Student: How does a nanobody fit a site where aromatic and aliphatic side chains lie close to acids and arginines? The target is a peptidyl-prolyl cis-trans isomerase from Cryobacterium.

Target sequence: MTDLNSKPEIDFPEGAAPEQLEITDVVVGDGAEATAGATVDVHYLGVEFASGDEFDSSWNRGQSINFPLRSLIAGWQEGIPGMKVGGRRKLVVPPHLAYGPAGSGHRLSGQTLIFVIDLLGVS

Starting nanobody: EVQLVESGGGLVQPGGSLRLSCTTSTSLLLLLFVGWYRQAPGKQRELVASINSLGKIEYADSMKGRFTISRDNARNTVFLEMNNLTTEDTAVYYCNANLLLRAPKRNNYWGQGTQVTVSS

Computed backbone of the complex, before any changes:
Amino acid sequence: MTDLNSKPEIDFPEGAAPEQLEITDVVVGDGAEATAGATVDVHYLGVEFASGDEFDSSWNRGQSINFPLRSLIAGWQEGIPGMKVGGRRKLVVPPHLAYGPAGSGHRLSGQTLIFVIDLLGVS
Amino acid sequence: EVQLVESGGGLVQPGGSLRLSCTTSTSLLLLLFVGWYRQAPGKQRELVASINSLGKIEYADSMKGRFTISRDNARNTVFLEMNNLTTEDTAVYYCNANLLLRAPKRNNYWGQGTQVTVSS
């Protein structure tokens, strides 16, 4: 049984990094639906695809984030709409939808990233 | 916009120590990554040390054991303690920060730099 009150576990990924955004619903929520223009309240966990190393987590900080989708990386802008509150969604985000190709000046540039996102609210 | 202000550079004799500070205009907990790079004349800018939002620290191999990065979240300040300095450590030291989850328009910021000169 999936426990939505605790930080998700992510297994080390197998195989080649996908070239396109991959979206997988771990849990489909039954609340309000996030639309492309929404502000979302989420818990999330991020790991690097290649190493499996965690690079960020709202769970470890003990506080969700609340931001307009339009201010977030493209993979989130494409991957979160359609989620419903109470849901958990896994995104595998190629570099062009995250922090750009290698050499783009961000420490995570060139990286395919895995996010597990819990939608807590929409406004 | 995030502002980064370095301080603590200066002239020091070989074998000496310096402590650099970088004060940010935003909470360190909102930074995916904050750390120090340096650039010596005629060389490419290189990583010295960094700390991520989870507190995980990375050092360039050549700095291990001599340099220590730390942070004070209450003061929005990151420190670099540099010990056993040699003339090869002479460079401009830059604070760098990467923002958490933000779209690429502005997610990478640099300070103006602070000069460290090691000479007798």

Tutor: It has to cover greasy surface while leaving charged groups either water or a partner. Every structure and outcome here is computed, and none is confirmed by experiment. Numbering runs sequentially along each chain, without an antibody scheme.

Student: What does the binder mutation S50A do?

Tutor: Ser50 in CDR2 hydrogen-bonds to target Arg107. The step is predicted to be neutral, so the starting design remains the incumbent. Alanine only grazes the arginine, while binder Asn107 gains contact with target Tyr99. The hydrogen bond seems dispensable.

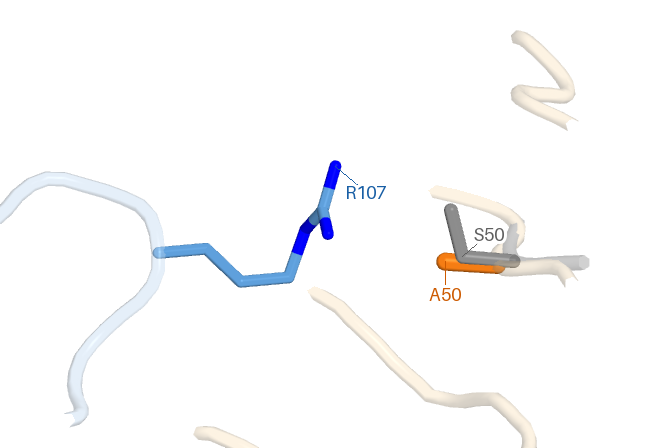
S50A is shown with the old side chain in gray, the new one in orange and target Arg107 in blue. In every panel, a dashed line is a polar contact in that particular model; a bond that most other predictions lack is treated as absent in the text.

Student: And S50R+L101K?

Tutor: Besides Ser50, this changes Leu101 in CDR3, which nestles against target Tyr44, Trp76 and Phe115 while its backbone hydrogen-bonds to Ile73 and Tyr99. Computed binding goes down sharply. No reliable pose emerges. Burying lysine among aromatics or placing arginine beside target Arg107 could each be responsible.

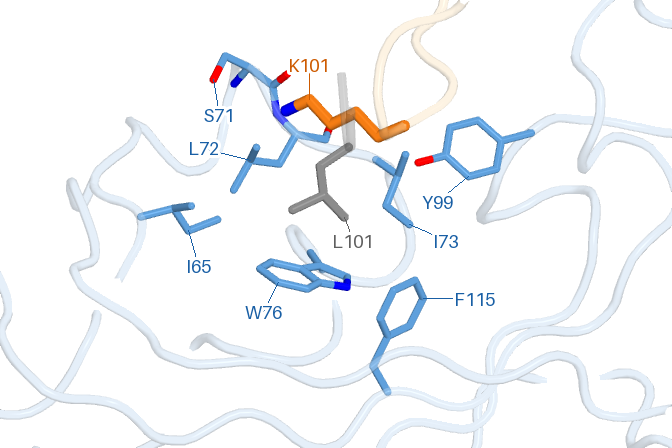
L101K is laid onto the earlier pose, near target Ile73, Trp76, Tyr99 and Phe115.

Student: What about L101K+N108S?

Tutor: The same leucine changes, now with Asn108 in CDR3, which hydrogen-bonds to the backbone of target Gly105. The predicted effect is strongly negative, and the placement is again uncertain. Lysine in a hydrophobic pocket is the shared suspect, though neither step isolates it.

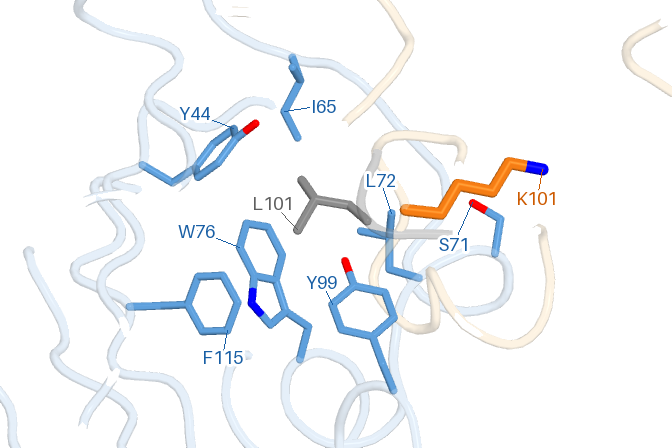
L101K is superimposed on the earlier pose, with target Tyr44, Trp76, Tyr99 and Phe115.

Student: How does N98D fare?

Tutor: Asn98 in CDR3 rests against target His106 and hydrogen-bonds to the Arg107 backbone. Computed binding is essentially unchanged, and the incumbent stays. Aspartate keeps the histidine contact but loses that bond, and binder Asn108 loses its bond to target Gly105. The contacts don't explain why these losses are tolerated.

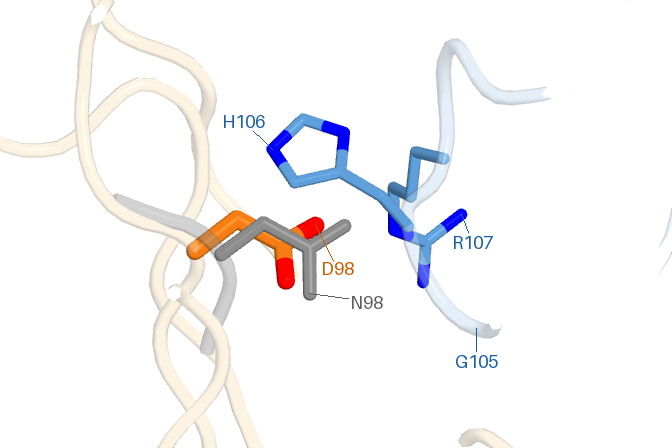
N98D appears beside target Gly105, His106 and Arg107.

Student: What happens with R102D?

Tutor: Arg102 in CDR3 lies against target Phe67 and hydrogen-bonds to Ser71. The mutation is predicted to impair binding. Its pose is uncertain, but short, charged aspartate probably cannot cover a phenyl ring as arginine's long chain can.

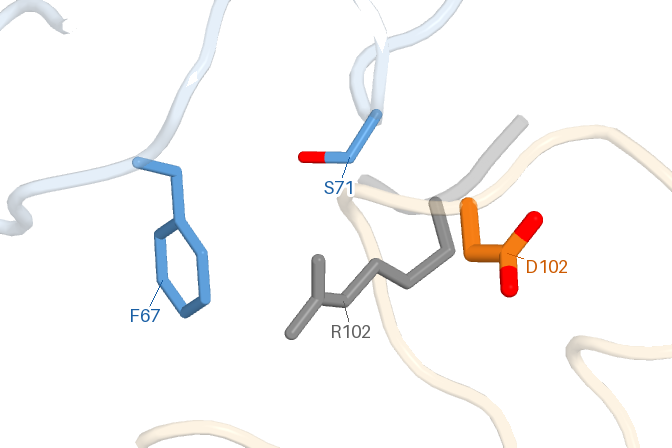
R102D is drawn with target Phe67 and Ser71.

Student: And its neighbour, A103R?

Tutor: Ala103 shares a backbone-to-backbone hydrogen bond with target Ser71. Computed binding goes up, making this the incumbent. Arginine keeps the bond and reaches target Leu72, while binder Leu54 and Pro104 gain contacts with target Ser57 and Tyr99, respectively. The longer side chain likely supplies packing beyond alanine's reach.

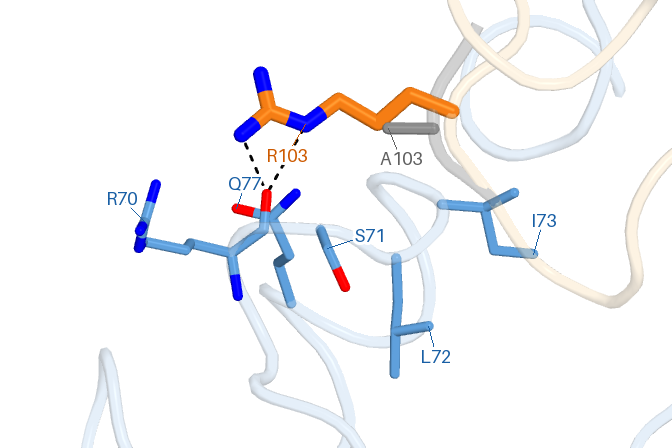
A103R is shown near target Arg70, Ser71 and Leu72.

Student: What does L32R+R103K do from there?

Tutor: Leu32 in CDR1 touches target Phe55, Asp56 and Leu108, and binder Arg103 meets target Ser71 and Leu72. The pair is predicted to be highly deleterious. No dependable pose results. Putting a charge against Phe55 and Leu108 seems more disruptive than exchanging two basic residues, but the effects aren't separated.

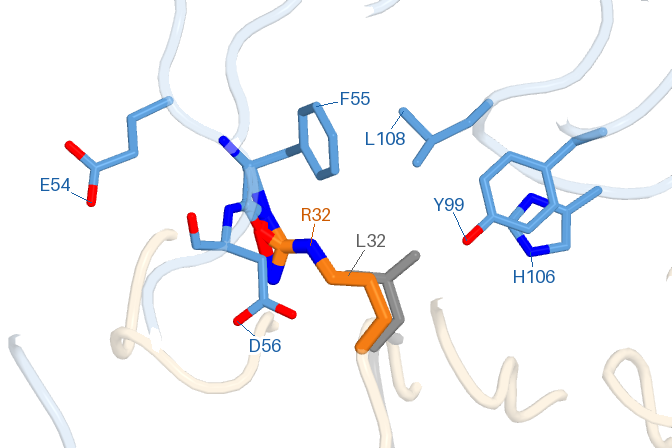
L32R appears with target Phe55, Asp56 and Leu108.

Student: How about L100I+R106E?

Tutor: Both are in CDR3. In the incumbent, Leu100 only brushes target Tyr44, Asp56, Arg61 and Tyr99, and binder Arg106 has no consistent partner. This step is predicted to improve binding, and both mutations carry forward. Ile100 meets target Phe67, binder Leu32 gains target Tyr99, and Glu106 remains unengaged. Isoleucine's branching may fit better, although the charge reversal could also contribute.

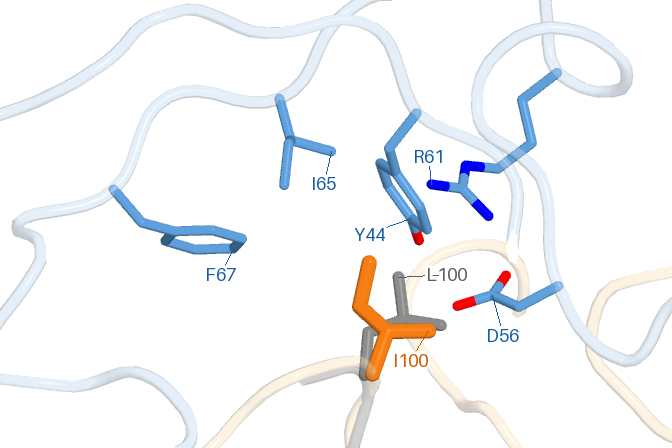
L100I is drawn among target Tyr44, Asp56, Arg61 and Phe67.

Student: And S50Q+R102L?

Tutor: Binder Ser50 hydrogen-bonds to target Arg107, and binder Arg102 contacts target Phe67 and Ser71. Computed binding goes down steeply. Leu102 retains both partners, but Gln50 hardly engages Arg107, and binder Phe33 loses target Leu108, despite some gains elsewhere. Glutamine may crowd its site, or the positive charge at 102 may matter.

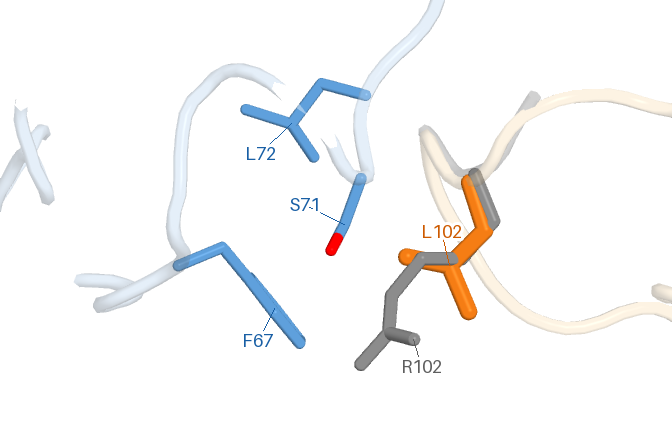
R102L is shown against target Phe67, Ser71 and Leu72.

Student: What comes of R102K+P104L?

Tutor: Arg102 has those same partners, and Pro104 in CDR3 touches target Tyr99. The predicted effect is neutral, so neither is kept. Lysine preserves both contacts and hydrogen-bonds to Ser71, while Leu104 meets target Ser104 and His106 instead. A long, basic side chain may be all that position 102 needs.

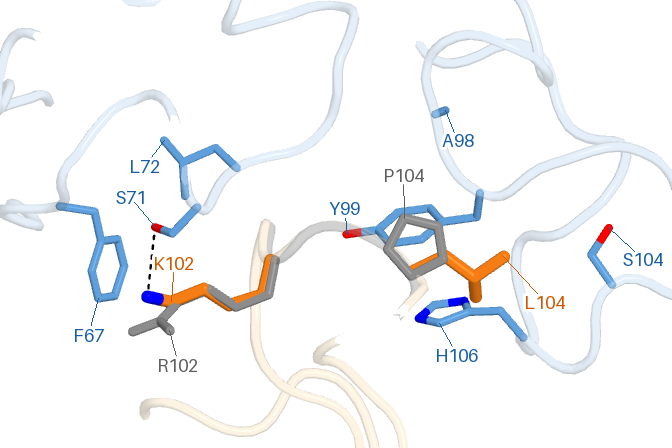
R102K+P104L appears with target Phe67, Ser71, Tyr99, Ser104 and His106.

Student: What about S53L+N98E?

Tutor: Ser53 in CDR2 hydrogen-bonds to target Asp56, while binder Asn98 now only skims target His106 and Arg107. Together the mutations are predicted to impair binding severely. The nanobody cannot be placed with confidence. Leucine has no hydroxyl to offer the aspartate, and glutamate may be too long at 98, so either could be the cause.

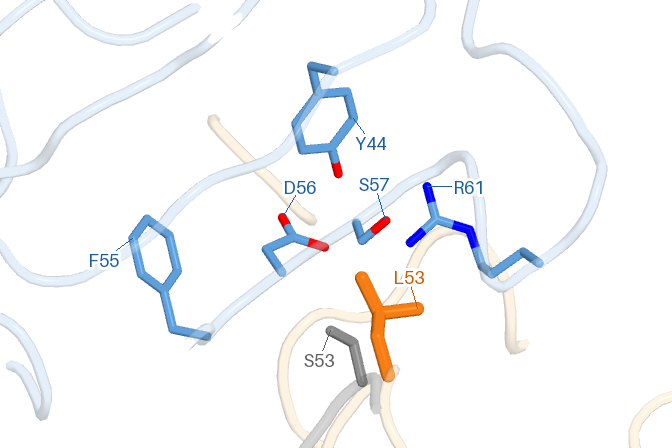
S53L is drawn near target Phe55, Asp56 and Arg61.

Student: And L29F+L30Y in CDR1?

Tutor: Leu29 contacts target Arg61 and hydrogen-bonds to it through its own backbone, whereas Leu30 has no lasting contact. The predicted effect is positive, and this becomes the incumbent. Tyr30 takes over at Arg61 as Phe29 disengages. Binder Leu28 and Leu31 gain target Phe67, and binder Phe33 gains target Phe55, though Leu32 and Pro104 shed contacts. The loop may settle better over the aromatic surface, but neither mutation can be credited alone.

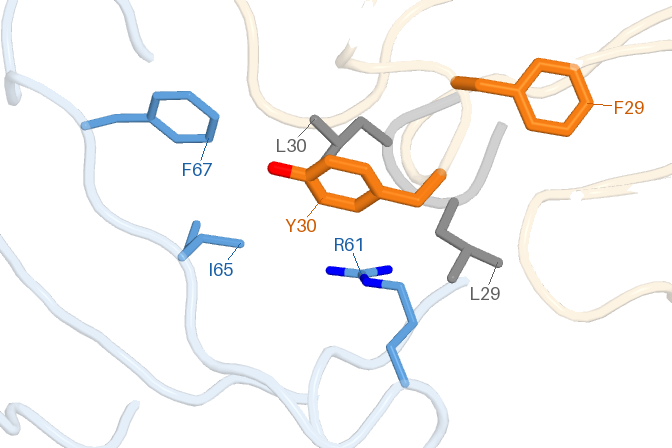
L29F+L30Y is shown with target Arg61, Ile65 and Phe67.

Student: How does N98L fare?

Tutor: In this incumbent, Asn98 lies against target His106 and hydrogen-bonds to the Arg107 backbone. Computed binding goes down by a large margin. Leucine touches both residues without that bond, and binder Leu99 and Asn107 lose their hold on His106. Since aspartate is tolerated earlier without the bond, small size and polarity probably matter more than the bond itself.

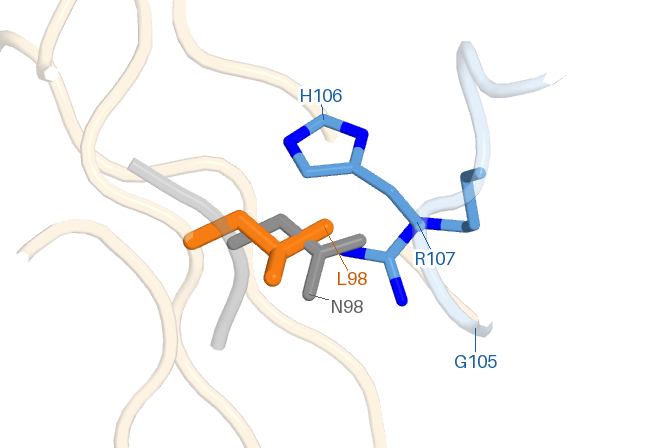
N98L appears next to target Gly105, His106 and Arg107.

Student: What does S50A+N107D do?

Tutor: Binder Ser50 now simply rests against target Arg107, and binder Asn107 against target His106. The step is predicted to be neutral, leaving the incumbent in place. Both replacements keep those contacts, which suggests that neither the hydroxyl nor the amide is essential.

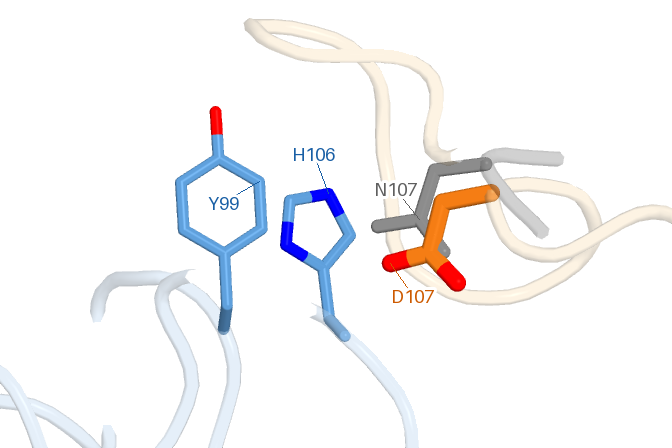
N107D is drawn with target Tyr99 and His106.

Student: And G35D+L54F?

Tutor: Gly35 in CDR1 scarcely reaches target Arg107, while Leu54 in CDR2 fits against target Glu54, Phe55, Asp56 and Asn60. The predicted effect is strongly negative. Asp35 forms a salt bridge with Arg107, but Phe54 keeps only Asp56 and Asn60, and contacts shift elsewhere. The ring may fit poorly, or burying aspartate may cost more than the bridge returns.

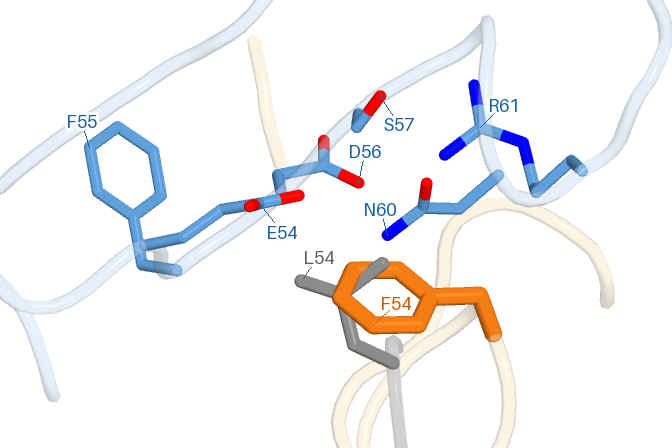
L54F is shown beside target Glu54, Phe55, Asp56 and Asn60.

Student: What about V34I?

Tutor: Val34 in CDR1 makes only glancing contact with target Arg107. Computed binding holds about level, and the mutation is not kept. Isoleucine is just as marginal, so its extra carbon apparently finds nothing useful to cover.

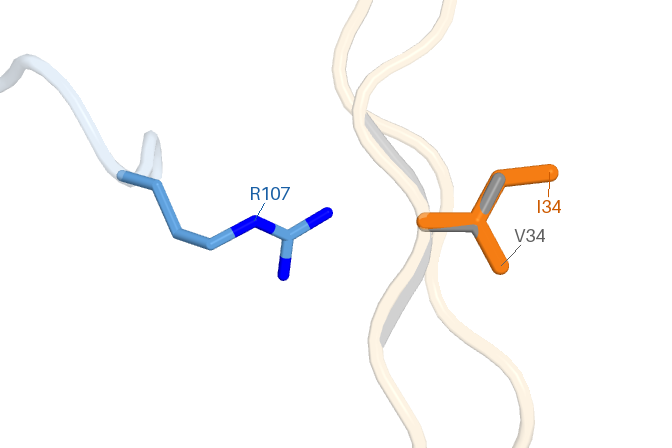
V34I appears with target Arg107.

Student: And N52D?

Tutor: Asn52 in CDR2 lightly touches target Glu54 and Phe55. This mutation is predicted to be deleterious. Aspartate grazes only Phe55, and binder Ser50 and Arg102 lose contact with target Arg107 and Ser71, respectively. Repulsion from the target's acidic stretch of Asp53, Glu54 and Asp56 is a plausible cause.

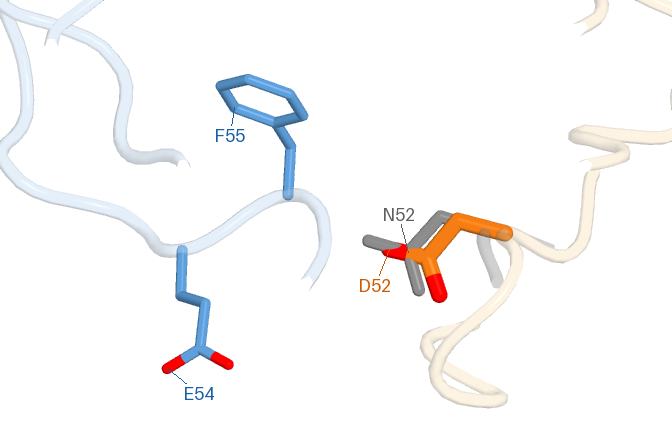
N52D is drawn near target Glu54 and Phe55.

Student: Which design comes out best overall?

Tutor: The one carrying L29F+L30Y+L100I+A103R+R106E. Its predicted binding is far better than the starting design's, and its interface is modelled with moderate confidence.

Final nanobody: EVQLVESGGGLVQPGGSLRLSCTTSTSLFYLLFVGWYRQAPGKQRELVASINSLGKIEYADSMKGRFTISRDNARNTVFLEMNNLTTEDTAVYYCNANLILRRPKENNYWGQGTQVTVSS

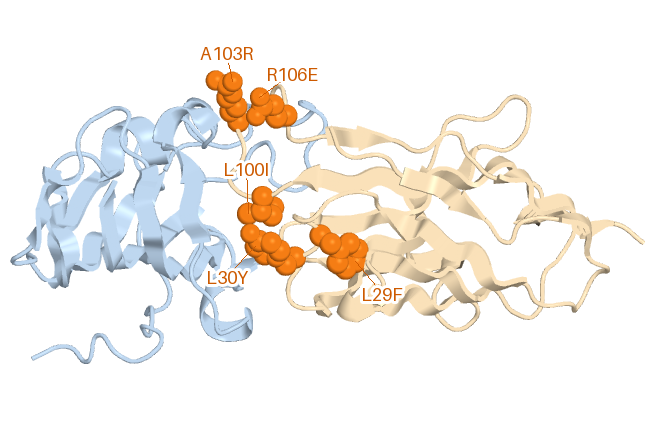
The whole complex shows the target in pale blue and the binder in pale orange, with side chains that differ from the start as orange spheres.

Student: So what does this target want from a binder?

Tutor: The predictions favor a hydrophobic centre, with binder Leu101 against target Tyr44 and Trp76 and its backbone bonded to Ile73 and Tyr99. In CDR1 they favor leucines and aromatics: Leu28 and Leu31 on target Phe67, Tyr30 on target Arg61, and Phe33 on target Phe55, Arg107 and Leu108. Long, basic side chains suit binder positions 102 and 103, near target Ser71. Position 98 appears to need a compact polar residue beside target His106, while serine or alanine serves at 50.

Along the target's acidic stretch, the favored design keeps binder Ser53 bonded to target Asp56, Leu54 against target Phe55, and Lys56 paired with target Asp53. The predictions argue against aspartate at binder positions 52 or 102 and leucine at 98. Less certainly, because those mutations come in pairs, they discourage positive charge at 32 or 101, aspartate at 35, and larger side chains at 50, 53 or 54.